# Side-chain swaps in a nanobody against a Halobacillus PH domain-containing protein

The target, a PH domain-containing protein from Halobacillus, is represented by this sequence: MLICSHPIFERTRVIENNQQLYIEKENTLKLFETRVVSPKETFPLHAIHDVSYRKSSDMYGMLYLHTHKGVRAYMVKEDPDPWMKKLKACLLRN

The starting binder is a 120-residue nanobody: QVQLQESGGGLVQAGGSLRLSCAASGSTFSENVMGWYRQAPGKQRELLASIFPDGTAFYADSVKDRFTISRDNAKNTVYLQINSLKPEDTAVYYCNSIYVDRWGFVDDYWGQGTQVTVSS

Co-folded model of the target and the binder:
């Protein structure tokens, strides 16, 4: 059962005609009762150690999932505190 | 580009300790999220600890009572103190660096690894 979602943004550099461009896509970080789902991966809750957030500028910050497989960084433009609090509550129950 | 070089591995008796070092080249070290990982033969690489620029650290539950991550921004170096070593800690240990630039691009760098072997 989906508990909550948070919008994330992915930027990719591309080089075209000796110019640097970028592509930015909006995606979603989804919290279910048993897992976190990102665009590229699914993490069972038991595979997540913690979550943290660091504001990078006035326009965005970075949410970090600390998983068994590694740290995953996601760009966010809205304060992710509500989503993070729900995840941390789920991690304490497990 | 950032280059990472691990050192301090070796052969050690169970119950012993080692201090691993990861020297970074590049001007952004003080802004990077640094991490230590390990990979035992036949297993997936696993995160052990990470440390943010301000010194805030995060640990895998399996090691948080025995391992300590630290950083020295003046020397561009991150450390992993590994205590009370067990044969199960035998693995190649890797340093990792995550840099997020002011435009939001994420760059991820890895060292070549250092072998830790714990004998019983």

The site lies mainly on target strands, taking in Arg11 to Arg13, Tyr22 and much of the stretch from His49 to Met75, with His68 and Lys69 in a loop. Residues are numbered sequentially along each chain, not by an antibody scheme. All structures and binding effects here come from computation rather than measurement. Each variant is made from, and compared with, the best design so far, called the working design.

## 1. Pro53Leu

The binder with Pro53Leu is predicted to bind more strongly than the starting design. In CDR2, proline only grazes target Arg54, and leucine makes no lasting contact, so the contacts do not explain the gain. The swap is carried forward.

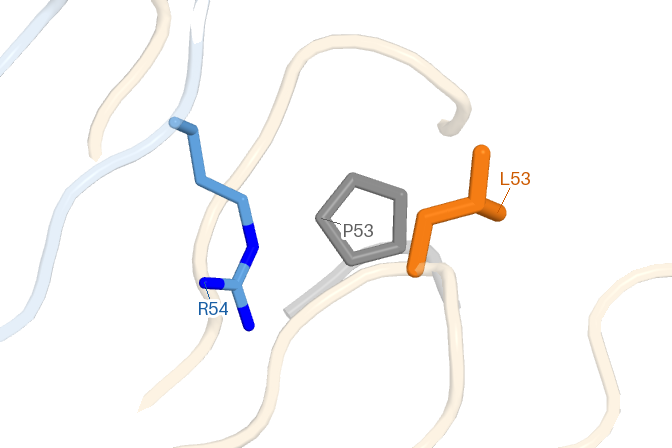
Pro53Leu near target Arg54, with the old side chain gray, the new one orange and target residues blue, as in all close-ups. Each close-up shows one of several predicted models, with close polar atoms joined by dashes; the text counts only contacts that most of the models share.

## 2. Phe52Leu/Val106Ile

The model estimates that Phe52Leu/Val106Ile boosts binding. In CDR2, phenylalanine rests against target Arg54, Tyr64 and His66, whereas leucine merely brushes target Ser52 and His66. In CDR3, the longer isoleucine keeps valine's contact with target Ala73 and reaches Met62, a suitably nonpolar partner. Binder Glu31 also gains a salt bridge to target Arg54. Neither swap can be credited alone, and both enter the working design.

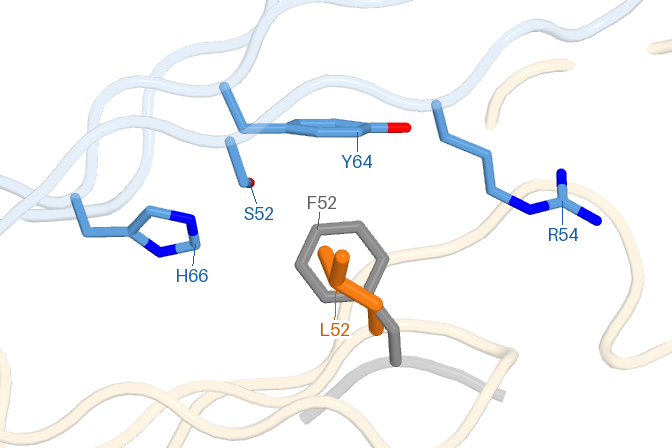
Phe52Leu with target Ser52, Arg54, Tyr64 and His66.

## 3. Leu53Val

Where Leu53Val is made, predicted affinity is essentially preserved. Valine settles against target Arg54, which leucine only skims in the working design, but the closer contact brings no evident benefit. Leucine stays.

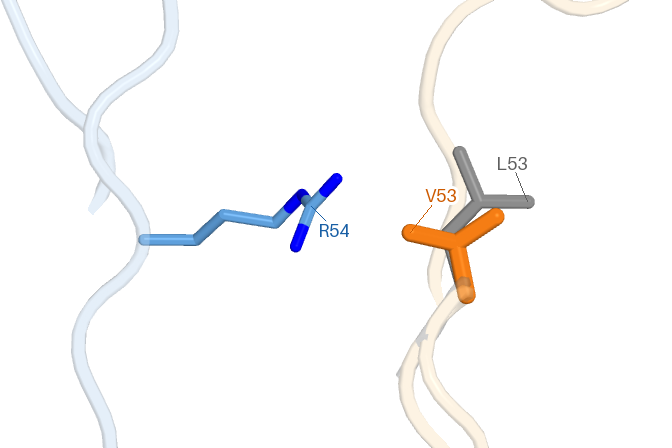
Leu53Val beside target Arg54.

## 4. Ser50Leu/Gly104Lys

Ser50Leu/Gly104Lys amounts to a large downgrade in predicted binding. In CDR2, leucine replaces serine's hydrogen bond to target His66 with nonpolar contact against His66 and Val71. In CDR3, lysine lies against target Arg11, Tyr60 and Met75, which glycine scarcely reaches. The binder's framework also shifts: Leu47 leaves target Gly70 and Val71 for His49, and Ala60 loses that histidine. Crowding at position 50 or a positive charge near target Arg11 could be responsible. Both swaps are dropped.

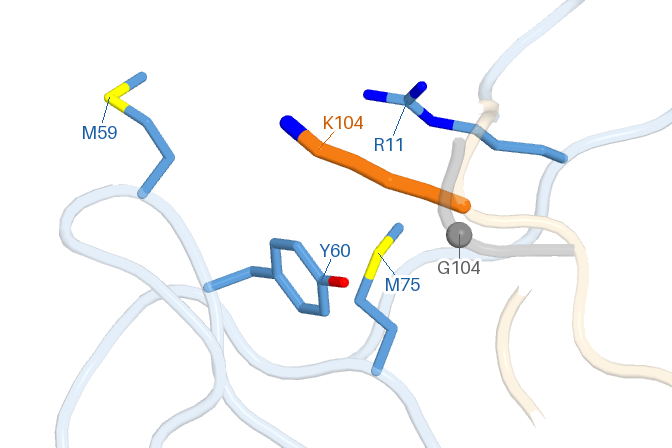
Gly104Lys among target Arg11, Met59, Tyr60 and Met75.

## 5. Val33Leu/Leu53Arg

Here Val33Leu/Leu53Arg lowers computed binding. In CDR1, leucine meets target Tyr64 and Val71 just as valine does. The new arginine lies against target Arg54, bringing like charges together. Repulsion is a plausible cause, although the bulkier residue at 33 may contribute. Neither swap is kept.

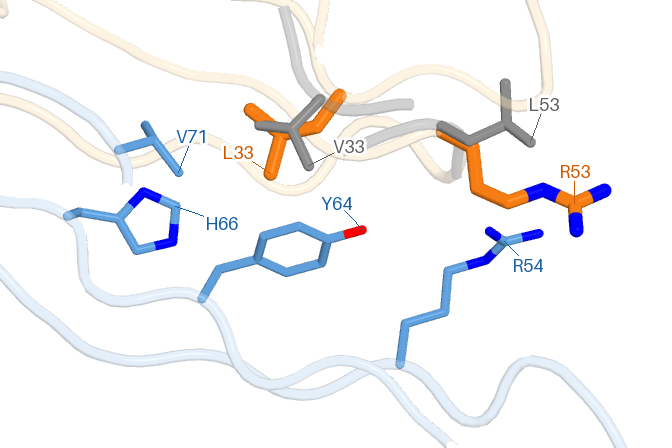
Val33Leu/Leu53Arg with target Arg54, Tyr64, His66 and Val71.

## 6. Leu53Ile/Phe105Tyr

With Leu53Ile/Phe105Tyr, the binder is expected to bind much like the working design. Isoleucine leans on target Arg54, as valine does in variant 3. In CDR3, tyrosine retains phenylalanine's contacts with target Arg11, Thr12 and Arg13 but loses Tyr22. Both changes seem tolerated, though neither is adopted.

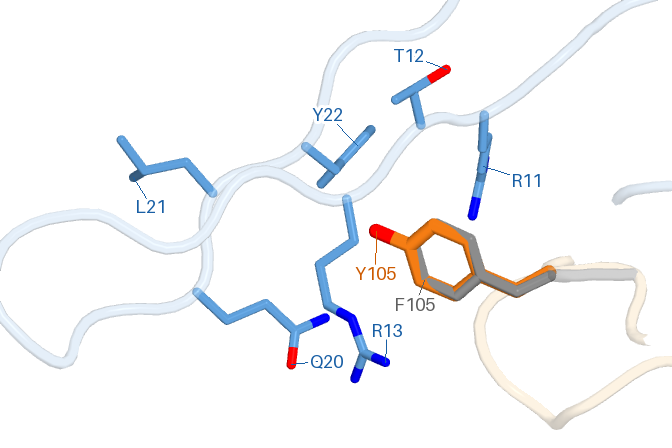
Phe105Tyr with target Arg11, Thr12, Arg13, Gln20, Leu21 and Tyr22.

## 7. Gly104Val

The binder with Gly104Val is comparable to the working design in predicted affinity. Valine fills space beside target Arg11, Tyr60 and Met75 that glycine leaves open. There is apparently room for a small side chain, but no reward for it, and glycine remains.

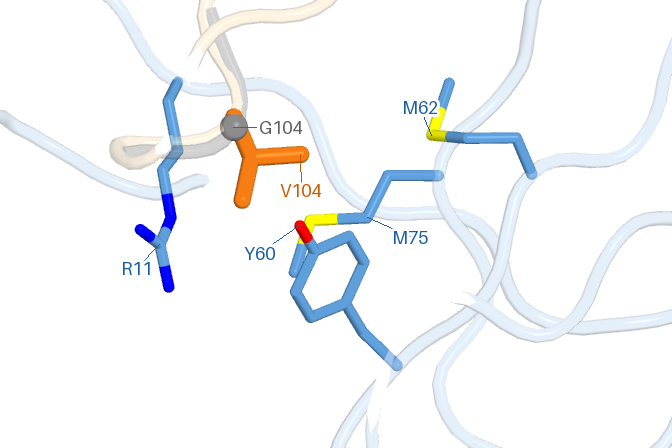
Gly104Val among target Arg11, Tyr60, Met62 and Met75.

## 8. Leu52Ile/Phe58Thr

The model estimates that Leu52Ile/Phe58Thr strengthens binding. Isoleucine trades leucine's faint contacts for firmer ones with target Arg54 and Tyr64. Threonine, also in CDR2, keeps target His66 but gives up the ring's contacts with target Asp50 and Ser52. Elsewhere, binder Glu31 gains target Met62, and binder Val100 gains target Tyr60. The compact, branched pair may let the loops seat better, though their separate effects are unknown. Both join the working design.

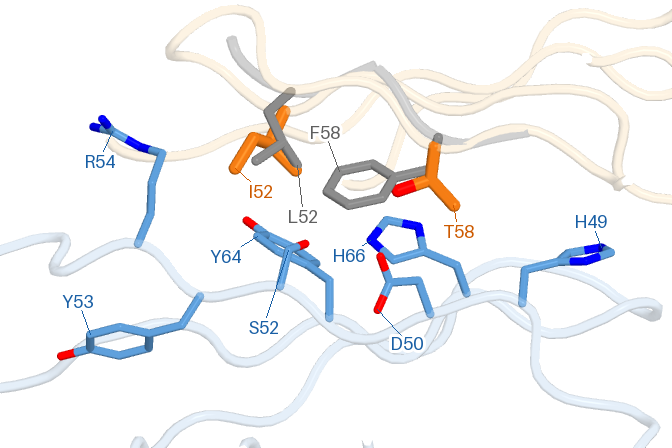
Leu52Ile/Phe58Thr with target His49, Asp50, Ser52, Tyr53, Arg54, Tyr64 and His66.

## 9. Asn32Glu/Ser50Asn

Where Asn32Glu/Ser50Asn is made, predicted affinity falls sharply. In CDR1, glutamate loses asparagine's light touch on target Tyr64. Asparagine at 50 meets target Val71 but, though polar, does not reproduce serine's hydrogen bond to target His66. Binder Tyr37 loses its hydrogen bond to the target Val71 backbone, and binder Glu31 no longer rests on target Met62 and Tyr64. Binder Thr58 picks up target His49, but the overall fit appears disturbed. The pair is discarded.

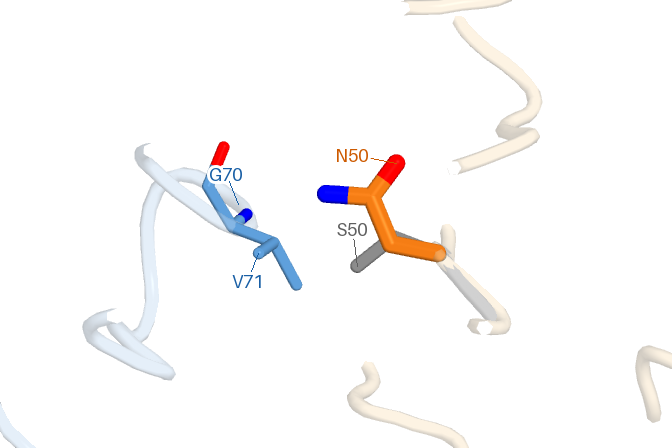
Ser50Asn near target Gly70 and Val71, with the old binder overlaid on the new pose.

## 10. Ser30Met/Phe105Met

Ser30Met/Phe105Met is about neutral for computed binding. In CDR1, methionine gives up serine's hydrogen bond to target Tyr60 and only brushes that residue and Arg54. Methionine at 105 holds target Arg11, Thr12 and Tyr22 but not Arg13, which also loses its salt bridge to binder Asp101. Binder Trp103 gains contact with target Tyr22, perhaps compensating. The working design is unchanged.

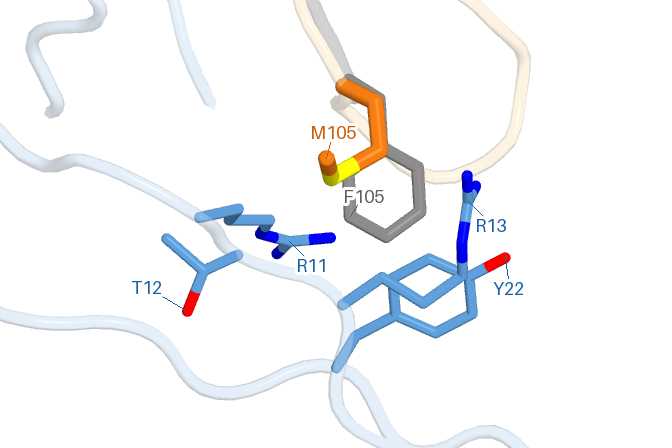
Phe105Met with target Arg11, Thr12, Arg13 and Tyr22.

## 11. Leu53Arg/Thr58Leu

Here Leu53Arg/Thr58Leu greatly lowers predicted binding. Leu53 rests on target Arg54 in the working design, but arginine finds no stable partner. Leucine at 58 keeps target His66 and adds Asp50, a charged neighbor poorly matched to it. Binder Ile52 loses target Tyr64, and binder Glu31 loses target Met62. Arg53 also appears in variant 5, which makes it suspect without isolating it. Both swaps are rejected.

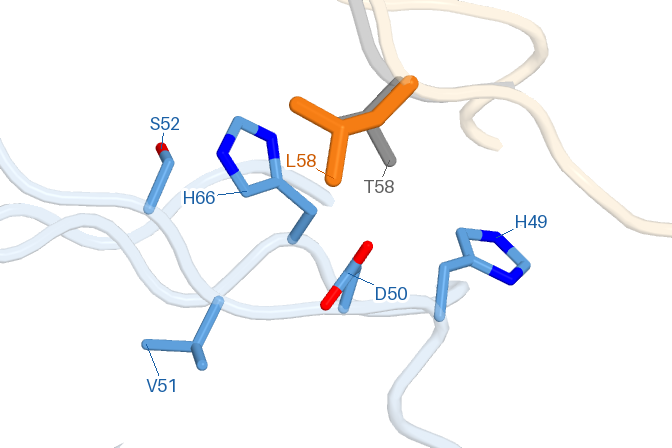
Thr58Leu with target His49, Asp50, Val51, Ser52 and His66.

## 12. Ser50Gln/Trp103Tyr

With Ser50Gln/Trp103Tyr, the binder is expected to be far weaker. The swaps replace residues that hydrogen-bond to target His66 and, through a backbone bond from CDR3, to target Arg11. The variant cannot be placed reliably on the target, so its contacts are unknown. Neither swap is retained.

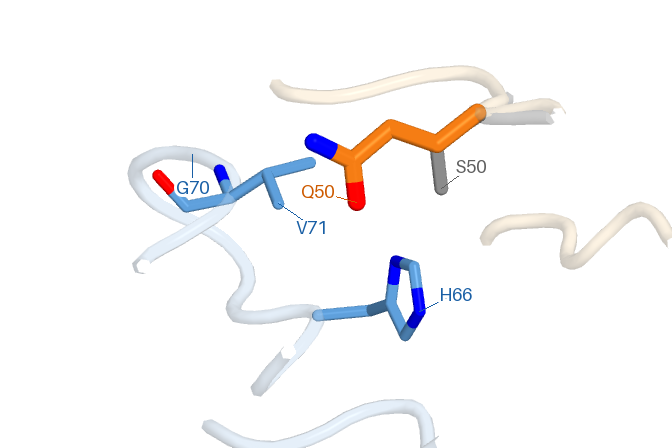
Ser50Gln near target His66, Gly70 and Val71, with the variant overlaid on the earlier design's pose.

## 13. Ile52Asn/Gly104Leu

The binder with Ile52Asn/Gly104Leu is predicted to be much weaker than the working design. Polar asparagine abandons isoleucine's contacts with target Arg54 and Tyr64, while leucine meets target Arg11, Tyr60 and Met75. Binder Glu31 loses target Ser56 and Met62, and binder Val100 loses target Tyr60. Valine's tolerance at 104 casts suspicion on Asn52, but leucine could simply be too large. The pair is set aside.

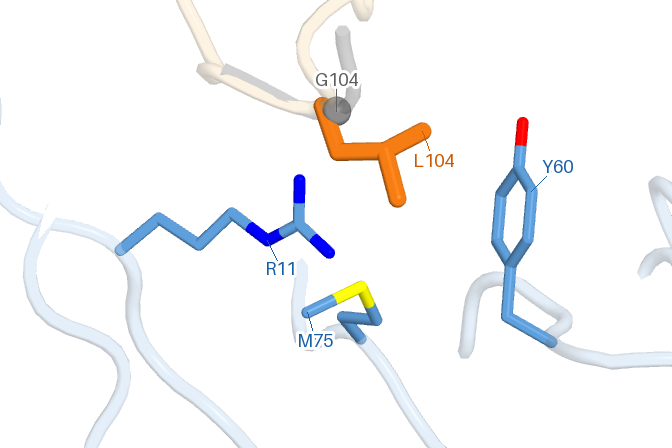
Gly104Leu among target Arg11, Tyr60 and Met75.

## 14. Ile98Lys

The model estimates that Ile98Lys greatly diminishes binding. This CDR3 residue still contacts target Val71 and even adds a hydrogen bond to its backbone. Binder Thr58 gains target His49, while binder Glu31 loses its hydrogen bond to target Ser56. The new bond probably cannot repay the cost of shielding a charge from water beside a nonpolar residue. Isoleucine stays.

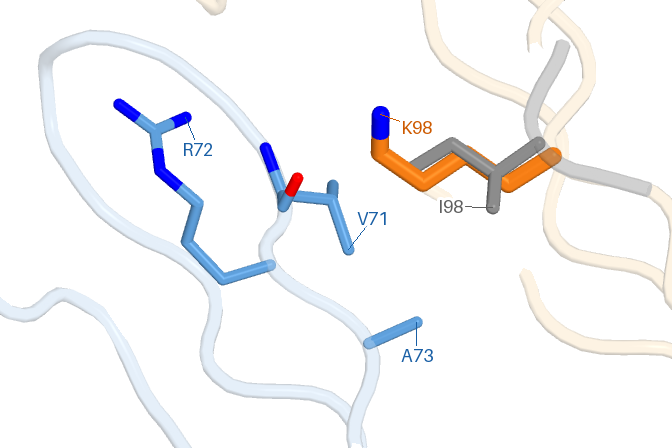
Ile98Lys beside target Val71, Arg72 and Ala73.

## 15. Ser50Arg

Where Ser50Arg is made, computed affinity drops steeply. No dependable placement emerges, so the new contacts cannot be read. This lone swap shows that a change at 50 can suffice for a large predicted loss. Every replacement tried is bigger than serine, suggesting a tight space beside target His66. Serine is retained.

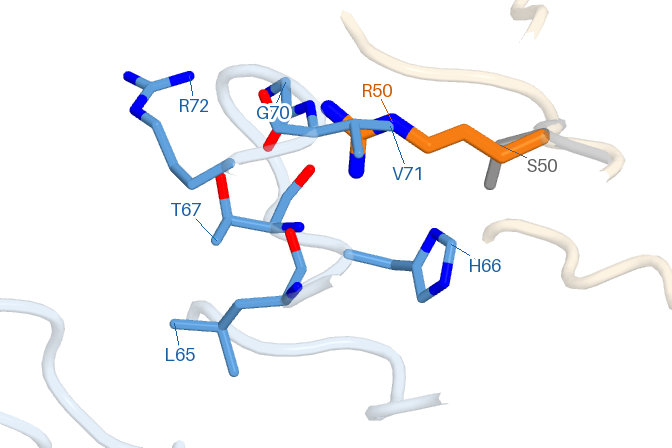
Ser50Arg near target Leu65, His66, Thr67, Gly70, Val71 and Arg72, with the variant overlaid on the earlier design's pose.

## 16. Asn32Met/Ile106Leu

Asn32Met/Ile106Leu is a major downgrade in predicted binding. Methionine loses asparagine's slight contact with target Tyr64, and leucine keeps target Ala73 but misses Met62. Binder Glu31 loses target Met62 and its hydrogen bonds to target Ser56 and Tyr64. Both variants that alter Asn32 unsettle Glu31, so asparagine may help shape CDR1, though neither isolates it. The swaps are dropped.

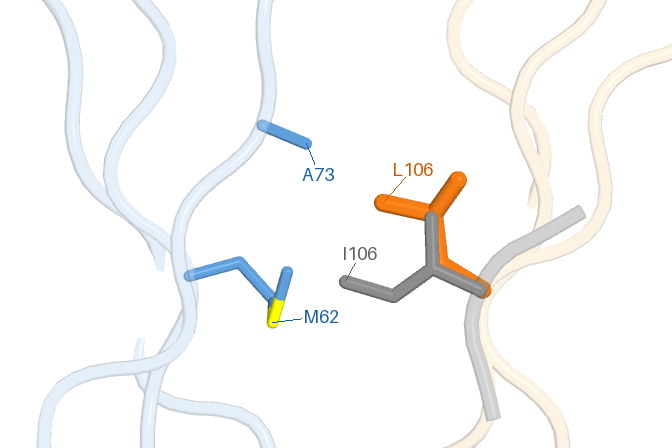
Ile106Leu with target Met62 and Ala73.

## 17. Asp101Glu/Trp103Tyr

Here Asp101Glu/Trp103Tyr lowers predicted binding. In CDR3, glutamate preserves the salt bridge to target Arg13, and tyrosine preserves the backbone hydrogen bond to target Arg11. Binder Glu31 loses its hydrogen bond to target Ser56, but the local contacts do not account for the decline. Neither swap is carried forward.

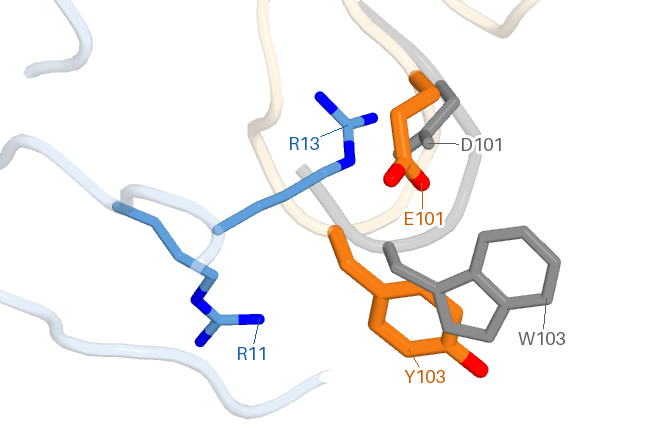
Asp101Glu/Trp103Tyr with target Arg11 and Arg13.

## What the target wants from a binder

The best design is variant 8, which carries Phe52Ile/Pro53Leu/Phe58Thr/Val106Ile. It is predicted to bind far better than the start, with a confidently modelled interface.

Its sequence is: QVQLQESGGGLVQAGGSLRLSCAASGSTFSENVMGWYRQAPGKQRELLASIILDGTATYADSVKDRFTISRDNAKNTVYLQINSLKPEDTAVYYCNSIYVDRWGFIDDYWGQGTQVTVSS

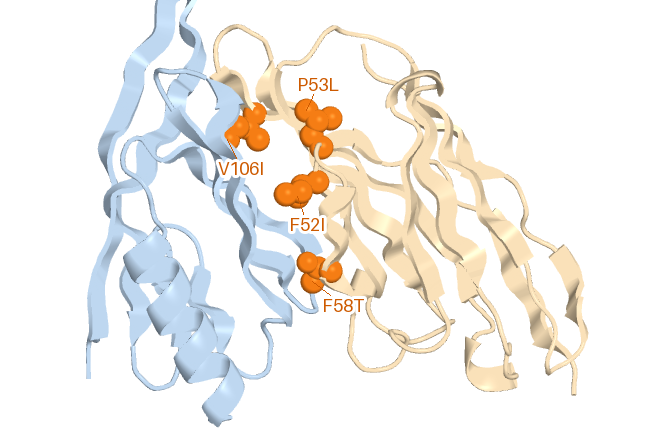
The final complex, with the target pale blue, the binder pale orange and side chains that differ from the start as orange spheres.

The predictions favor a small hydrogen-bonding serine at binder position 50, facing target His66. Beside it, the framework's Tyr37 and Leu47 hold the target's His66 to Val71 segment. Branched, nonpolar binder residues suit the strand surface: Val33 and Ile98 on target Val71, Ile52 on Arg54 and Tyr64, and Ile106 on Met62 and Ala73. Binder Leu53 and the compact Thr58 complete the favored CDR2.

Acidic binder residues meet the target's arginines, Glu31 pairing with Arg54 and Asp101 with Arg13, although the latter bridge is lost in one neutral variant. Binder Trp103 and Phe105 engage the strand around target Arg11. There is some latitude in the binder, with valine or isoleucine tolerated at 53, valine at 104, and tyrosine or methionine at 105.

The clearest things to avoid in the binder, by these predictions, are a larger residue at 50 and a positive charge at 98. Arginine at 53, asparagine at 52, long side chains at 104 and replacement of Asn32 or Trp103 are also disfavored, but only on the evidence of paired swaps.